# Designing a minibinder against deoxyguanosinetriphosphate triphosphohydrolase

The target is deoxyguanosinetriphosphate triphosphohydrolase from Bacilli, possibly just one domain of it.

Target sequence: MAYKDEQLHEEKVFKDPVHRYVHVRDRVIWDLVGTKEFQRLRRIKQLGTSFLTFHGAEHSRLNHSLGVYEIVRRILINFEDRPKWNQEERLLCLCAALLHDLGHGPFSHSFEKVFKLDHEEFTRQIILGDTEVHQVLSKVSEGFPQKVADVINKTYHDNW

Starting binder sequence: GDDKKETKKALKKIKKLLKKLKKKNDDEAKEKIAKPIAKLDAKQFGIDDDDKVDELIKLFQELLDIISKYDKDDDDKKFKIIITVVQNLI

Structure prediction before any mutation:
């Protein structure tokens, strides 16, 4: 069985304070959630000026990523019944949704201004660089990390 | 704000075109629907209102089902629609 086709034995379900329940069944998605780069999103506010930042704000960036993923998953759920639904194309959409906000990691706004960081470019560097995220995405197919980065940067396809 | 008003207009246009597509394989409607999809504001759907998110999900599920019905072997068009939706949600 190809890695991209692997499913979890039990669906993982997360309660999102802002969105409904988030459902994960794909091995690819579960492995991405578990990467150190993705897990940083829960801690982003602990590095700022805001030890007054309650869990909601840090949880909000992680929750946002999971929420957008779930919206896309629910849009695409009917395609799971289609014969010959292209699983790699499905995963491309889900991974782009899940990972689009990675560049907002633990860096403060002050740090970003000093080093002139582009959050979108940092997201791209996590996806394409020497990271756990890249390792997971590379197991889907050759070129898959680049495809994910291109969808996020809006350079993958022209609009209609 | 202004984004909320623009999103509301886009949803109305998508619903009208979807009604046309439910009745027949209308190539003009398939071409016209991309523009209002591109105008949707993901922040309005991801943050504000679970009911709006559910409406959006249902609308796109119906759209993709109908396009798949009419263009069973046109994977490129189906994929372009999906990618456009994703890019406007992120």
């Amino acid at each position: 069985m190809a890695y991209k086709d692997e499913q979890l034995h039990e669906e993982k379900v997360f309660k999102d304070p802002v969105h409904r329940y988030v459902h994960v069944r794909d091995r690819v998605i579960w492995d991405l959630v578990g990467t150190k780069e993705f897990q940083r999103l829960r801690r982003i506010k602990q590095l700022g000026t805001s030890f007054l930042t309650f869990h909601g704000a840090e949880h909000s960036r992680l929750n946002h990523s999971l929420g957008v993923y779930e919206i896309v998953r629910r849009i695409l759920i009917n395609f799971e019944d289609r014969p010959k639904w292209n699983q790699e194309e499905r995963l491309l959409c889900l991974c782009a949704a899940l990972l689009h906000d990675l560049g907002h990691g633990p860096f403060s706004h002050s740090f970003e201004k000093v080093f002139k960081l582009d959050h979108e470019e940092f997201t791209r560097q996590i996806i394409l660089g020497d990271t756990e995220v890249h390792q997971v995405l590379s197991k889907v197919s050759e070129g898959f990390p680049q495809k994910v980065a291109d969808v996020i940067n809006k350079t993958y396809h022209d609009n209609w | 704000g202004d984004d909320k008003k623009e999103t509301k207009k886009a949803l109305k246009k998508i619903k009208k075109l979807l009604k046309k597509l439910k009745k027949k394989n209308d190539d003009e409607a398939k071409e016209k629907i991309a523009k209002p999809i591109a105008k949707l504001d993901a922040k309005q759907f991801g943050i504000d209102d679970d009911d709006k998110v559910d409406e959006l999900i249902k609308l796109f599920q119906e759209l993709l089902d109908i396009i798949s019905k009419y263009d069973k072997d046109d994977d490129d068009k189906k994929f372009k629609i999906i990618i456009t939706v994703v890019q406007n949600l992120i």

All structures and outcomes here are computed predictions, not experimental measurements.

## Ala34 to Ile, Ile57 to Val, Leu64 to Ile, Ile82 to Tyr

With these swaps, would the binder lose grip on the target? Yes, its predicted grip loosens. In the binder's fourth helix, Ile82 nestles among the target's Leu76, Phe79, Trp85 and Cys93, whereas tyrosine reaches only Leu76 and Trp85. Val57 loses the target's Ile71, and binder positions 34 and 37 leave its Trp160. Thinner packing may explain the result, and the starting design remains the running best.

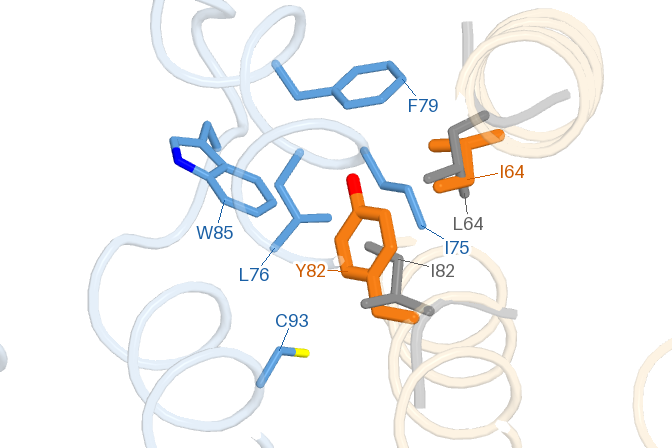
Ile82 to Tyr and Leu64 to Ile near the target's Leu76, Phe79 and Trp85, with old side chains gray, new ones orange and target residues blue. Each close-up shows one of several predicted models, with close polar atoms joined by dashes; a bond that most other predictions lack is treated as absent in the text.

## Ile57 to Trp, Phe60 to Ile

Is this pair likely to make the binder stickier? No, it is predicted to be less sticky. From the binder's third helix, Ile57 lies against the target's Ile71, Arg74 and Ile75, and Phe60 also covers that Ile75. The variant cannot be placed reliably, so its contacts are unknown. Tryptophan may crowd the patch, or the missing phenyl ring may leave a gap.

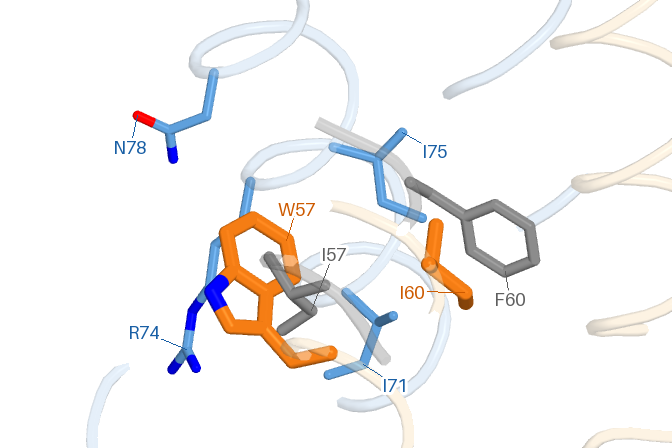
Ile57 to Trp and Phe60 to Ile beside the target's Ile71, Arg74 and Ile75.

## Ala34 to Gly, Phe60 to Leu, Ile82 to Arg, Gln87 to Glu

Do these swaps disrupt association with the target? Yes, predicted association suffers badly, and no dependable pose emerges. Arg82 brings a charge to the binder's hydrophobic anchor, while Glu87 lacks the amide that can donate a hydrogen bond to the backbone of the target's Val151. Either could hurt, as could the smaller side chains at 34 and 60.

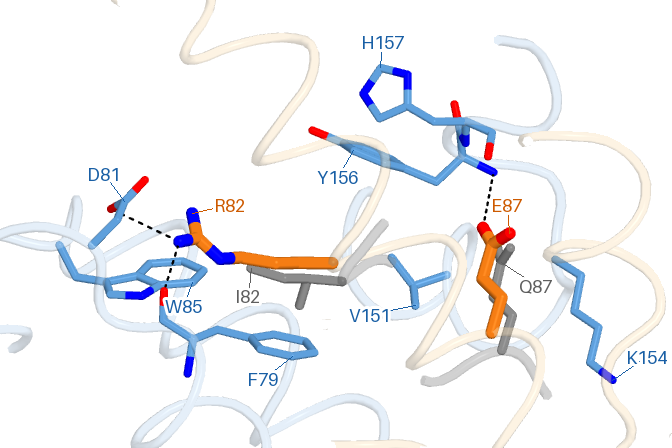
Gln87 to Glu and Ile82 to Arg, with the target's Phe79, Trp85, Val151 and Lys154.

## Val86 to Ile, Leu89 to Phe

If the binder's fourth helix carried these swaps, would its grip weaken? Yes, the modelled grip weakens. Ile86 keeps valine's contacts with the target's Val72 and Cys93, and Phe89 settles on its Ile71, which leucine only grazed. Other contacts appear too, but the binder's Ile82 loses the target's Leu76 and Cys93. The added bulk may unsettle neighboring packing.

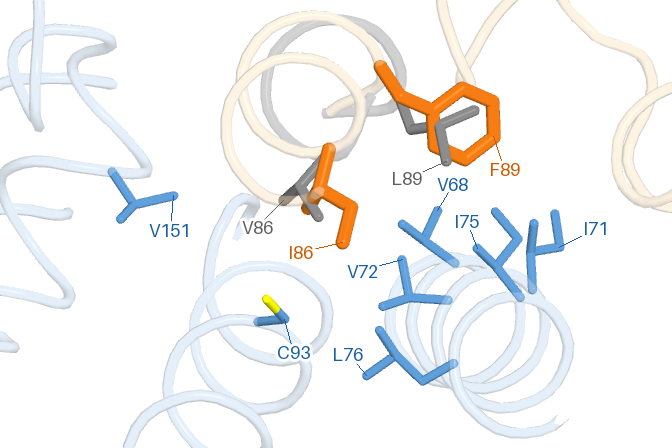
Val86 to Ile and Leu89 to Phe near the target's Ile71, Val72 and Cys93.

## Ile82 to Asn, Ile90 to Ser

Should these swaps make the binder stickier? No, it is expected to be far less sticky, and its placement becomes uncertain. The binder's terminal Ile90 normally rests on the target's Ala97, His100 and Ile152. Making both it and the Ile82 anchor small and polar probably removes much of the hydrophobic burial.

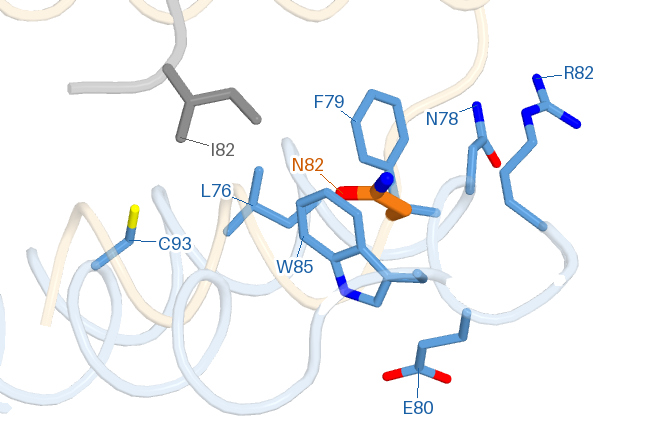
Ile82 to Asn, overlaid on the earlier design's pose, near the target's Leu76, Phe79, Trp85 and Cys93.

## Ala34 to Phe, Lys80 to Leu

Does this pair interfere with association? Yes, predicted association declines. The binder's Leu80 packs against the target's Trp160, which lysine only brushed, but Phe34 and Ile37 in the second helix lose that ring. The pose also shifts, and the binder's Gln61 gives up its hydrogen bond to the backbone of the target's Arg74. The new contact apparently cannot repay these losses.

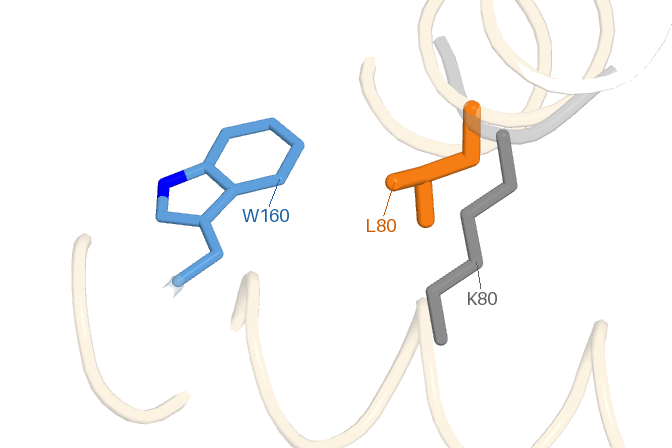
Lys80 to Leu beside the target's Trp160.

## Gln61 to Leu, Phe79 to Met, Ile81 to Thr, Val85 to Met

Would this variant lose its hold? Yes, the predicted hold loosens greatly, with no trustworthy pose. Leucine cannot make the hydrogen bond of the binder's Gln61. Methionine replaces the binder's Phe79 ring against the target's Glu89 and Tyr156, and threonine offers the target's Trp160 less hydrophobic surface. The blame cannot be divided among the four swaps.

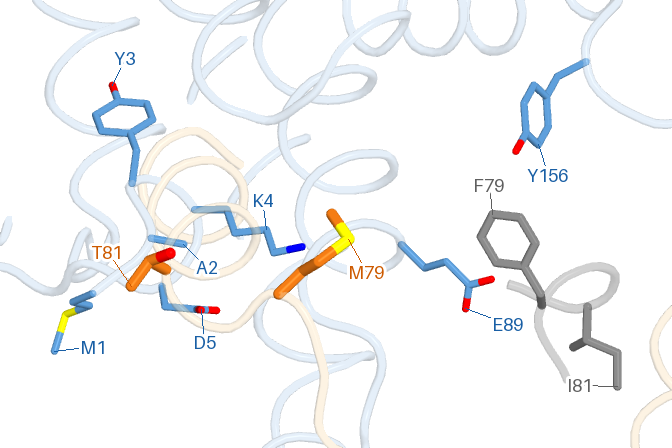
Phe79 to Met and Ile81 to Thr, overlaid on the earlier design's pose, with the target's Glu89 and Tyr156.

## Ile47 to Trp, Asp54 to Lys, Phe79 to Asn, Gln87 to Glu

Is a stickier binder likely from these swaps? No, it is predicted to be much less sticky, and it finds no reliable placement. The binder's Asp54 forms a salt bridge with the target's Arg74, so lysine there probably turns attraction into repulsion. Losing the ring at binder position 79 or altering 47 and 87 may also contribute.

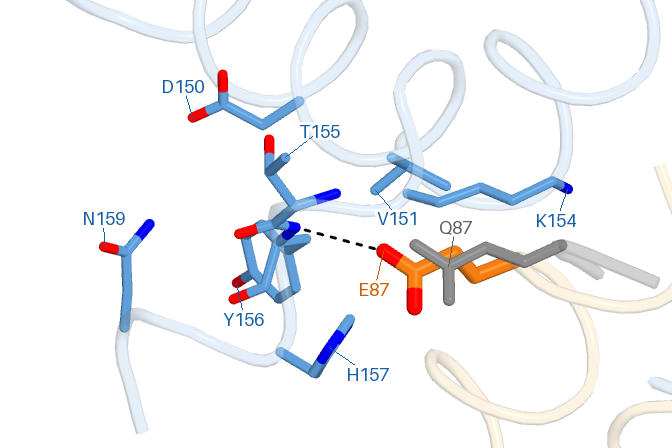
Gln87 to Glu near the target's Val151, Lys154 and Tyr156.

## Val53 to Ala, Gln87 to Asn

Do these swaps disrupt association? No, predicted association is promoted. Ala53, in the binder's third helix, still touches the target's Ile71. Asn87 keeps the target's Lys154 but loses both packing and the hydrogen bond to its Val151. Meanwhile the binder's Ile47 and Val85 gain the target's Ile71 and Ile75, respectively. Shorter side chains may let the surfaces settle closer, though neither swap is tested alone. This variant becomes the running best.

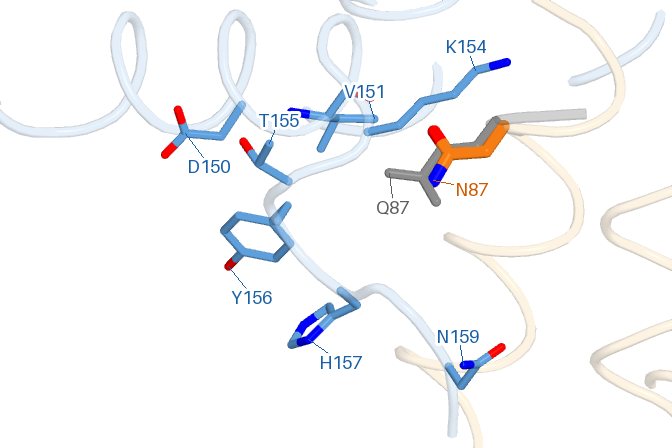
Gln87 to Asn beside the target's Val151 and Lys154.

## Lys43 to Tyr, Ile57 to Arg, Ile81 to Met, Thr84 to Asp

Would these swaps cost the running best its grip? Yes, the computed grip drops sharply, and the pose is uncertain. The binder's Arg57 would put a positive charge beside the target's Arg74 and two isoleucines. Asp84 would present a carboxylate to the target's Trp160, where threonine packed. Both look like poor matches, though neither is isolated.

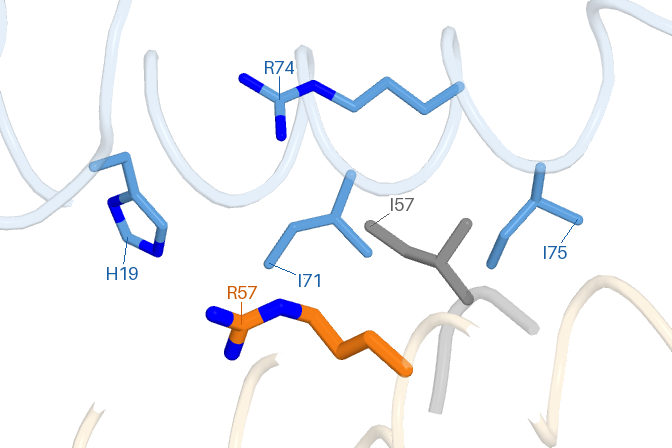
Ile57 to Arg, overlaid on the earlier design's pose, near the target's Ile71, Arg74 and Ile75.

## Lys4 to Ser, Ala53 to Ile, Ile81 to Leu, Asn87 to Lys

Is this variant likely to be stickier? No, it is expected to be far less sticky. The binder's Lys87 adds hydrogen bonds to the backbone of the target's Lys154 and Tyr156, and positions 53 and 81 keep their partners. However, the binder's Ile37, Ile47 and Ile82 lose the target's Trp160, Ile71 and Phe79, respectively. Larger side chains at 53 and 87 may undo the closer fit.

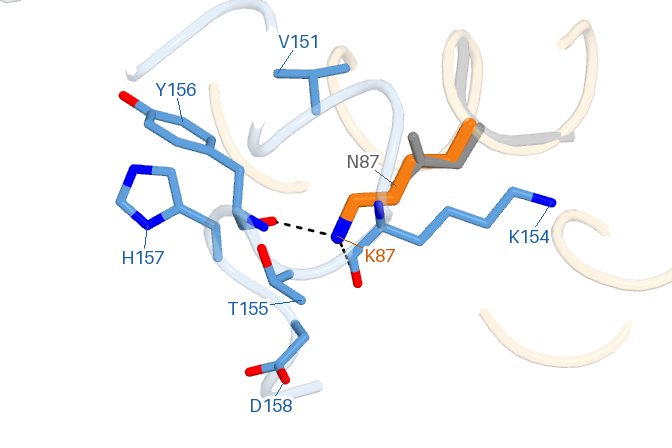
Asn87 to Lys beside the target's Lys154 and Tyr156.

## Ala34 to Glu, Ile47 to Leu, Asp75 to Ala, Ile81 to Val

Is association disrupted by these swaps? Yes, severely, in the prediction. The binder's Leu47 keeps the target's Ile71 and adds a backbone hydrogen bond to its Arg20. But binder positions 33, 34, 37 and 81 all leave the target's Trp160, and Ala75 no longer brushes its Lys84. Uncovering the tryptophan is a plausible cost.

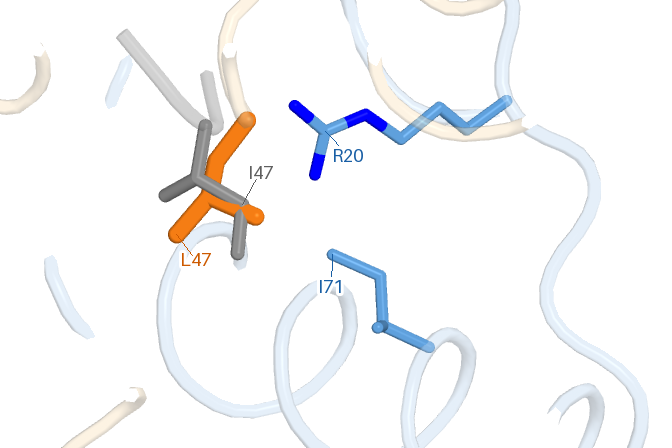
Ile47 to Leu near the target's Arg20 and Ile71.

## Ile47 to Tyr, Ile57 to Met

If both swaps were made, would the binder's grip slip? Yes, the predicted grip is far weaker, with no convincing pose. Both binder isoleucines, one in a loop and one in a helix, press on the target's Ile71. A broad tyrosine and a flexible methionine may fit it less well than compact, branched side chains.

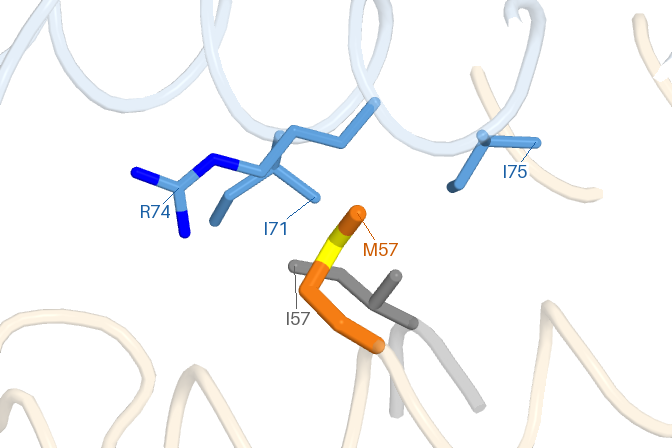
Ile57 to Met beside the target's Ile71, Arg74 and Ile75.

## Asp65 to Lys, Ser68 to Val

Are these third-helix swaps likely to add stickiness? No, predicted stickiness falls. The binder's Val68 packs against the target's Phe79 and Arg82, which serine hardly reached. Lys65 still touches the target's Asn78 but loses aspartate's hydrogen bond to it, and the binder's Ile37 and Val85 lose contacts. More positive charge near the target's Arg82 may also be unwelcome.

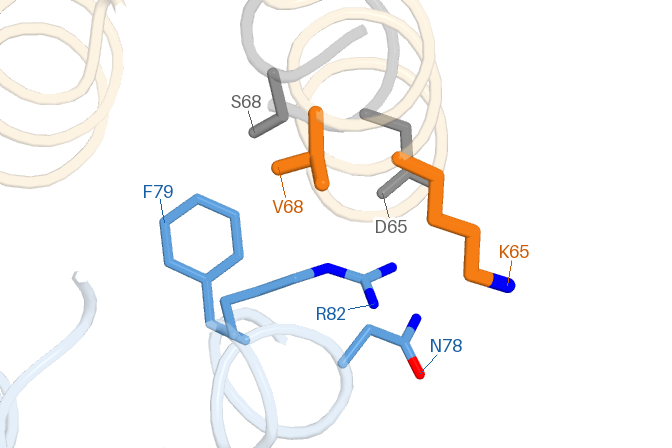
Asp65 to Lys and Ser68 to Val near the target's Asn78, Phe79 and Arg82.

## Asp41 to Glu, Gln44 to Asn, Gly46 to Asp, Asn87 to Gln

Do these swaps hinder association? Yes, modelled association is much poorer. The binder's Gln87 recovers its hydrogen bond to the target's Val151, and the other three swaps lie in a loop without making lasting target contacts. The binder gains the target's His19, Arg20 and Leu92, but its Ile33, Ala34 and Ile37 leave the target's Trp160. A reshaped loop might be responsible.

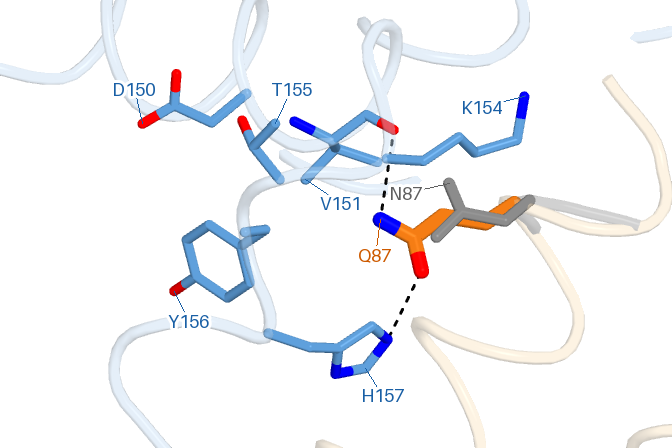
Asn87 to Gln beside the target's Val151 and Lys154.

## Glu28 to Lys, Lys72 to Pro, Asp76 to Glu, Lys78 to Leu

Would this variant lose grip on the target? No, its predicted grip tightens. The binder's Lys78 sits close to the target's Arg82, a like charge, while leucine is neutral and lightly touches that arginine and the target's Phe79. The binder's Pro72 grazes the same arginine and may stiffen its loop; positions 28 and 76 stay clear of the target. Relief of repulsion plausibly outweighs the lost contact between the binder's Ile82 and the target's Phe79. All four swaps join the running best.

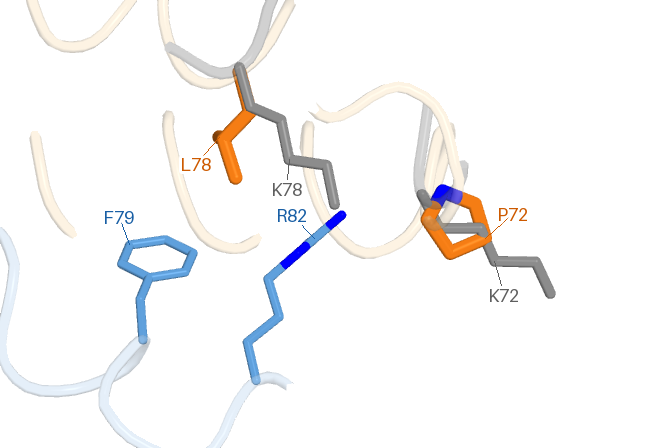
Lys78 to Leu and Lys72 to Pro beside the target's Phe79 and Arg82.

## Ala53 to Val, Pro72 to Lys, Leu78 to Lys, Asn87 to Gln

Is restoring these starting residues likely to make the binder stickier? No, it is predicted to be far less sticky. The binder's Lys78 again approaches the target's Arg82, and its Asp73 loses a salt bridge to the target's Lys84, although Gln87 regains its hydrogen bond. The remaining swaps at binder positions 28 and 76 evidently cannot sustain the gains alone.

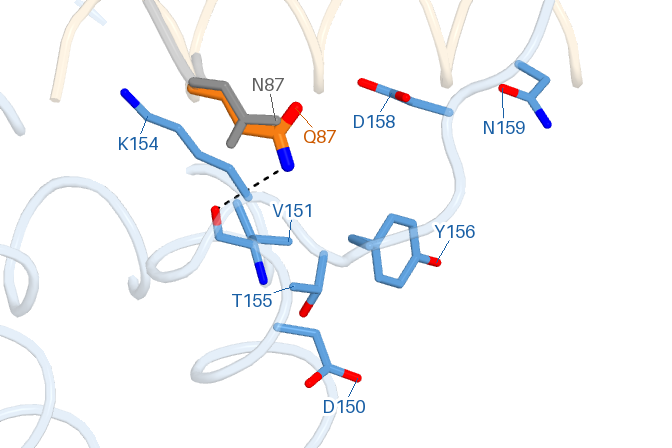
Asn87 to Gln near the target's Val151, Lys154 and Tyr156.

## Asp41 to Lys, Gly46 to Asp

Does this pair of loop swaps disrupt association? Yes, predicted association falls steeply. Neither binder position holds a contact before or after, so contacts do not explain it. Glycine may permit a turn that aspartate resists, but both variants carrying Asp46 also change position 41.

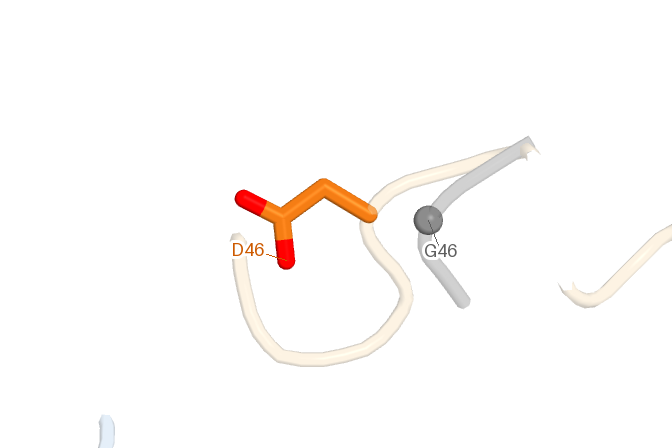
Gly46 to Asp, with no target residue near enough to draw.

## What this target wants from a binder

The best design overall carries Glu28 to Lys, Val53 to Ala, Lys72 to Pro, Asp76 to Glu, Lys78 to Leu and Gln87 to Asn. Its interface is modelled with confidence, and it is predicted to bind far better than the start.

Final binder sequence: GDDKKETKKALKKIKKLLKKLKKKNDDKAKEKIAKPIAKLDAKQFGIDDDDKADELIKLFQELLDIISKYDPDDDEKLFKIIITVVNNLI

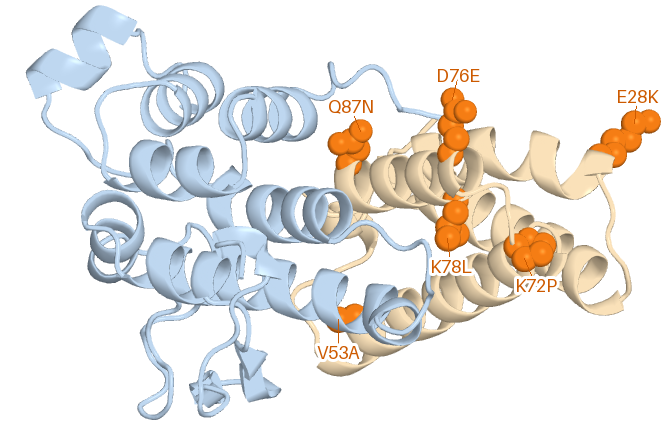
The final complex, with the target pale blue, the binder pale orange and side chains that differ from the start as orange spheres.

The predictions favor a closely fitted hydrophobic core. The binder's Ile47, Ala53, Ile57, Phe60 and Leu89 cover the target's Ile71 and Ile75, while its Ile82, Val86 and Ile90 meet the surface running from the target's Trp85 to Ile152. The binder's Phe79 lies against the target's Trp85 and Tyr156, and its Lys80 and Thr84 against the target's Trp160.

Around that core, they favor complementary charge: the binder's Asp50, Asp54, Asp73 and Asp75 pair with the target's Arg20, Arg74, Lys84 and Arg82, respectively. The binder's Gln61 adds a hydrogen bond to the target's backbone. Short side chains at binder positions 53 and 87, neutral ones at 72 and 78, and glycine at 46 are also favored.

The predictions disfavor bulky or polar replacements for the core isoleucines, positive charge near the target's arginines, and extra hydrogen bonds gained at the expense of packing. Because the swaps always come in groups, each single-position preference remains an inference.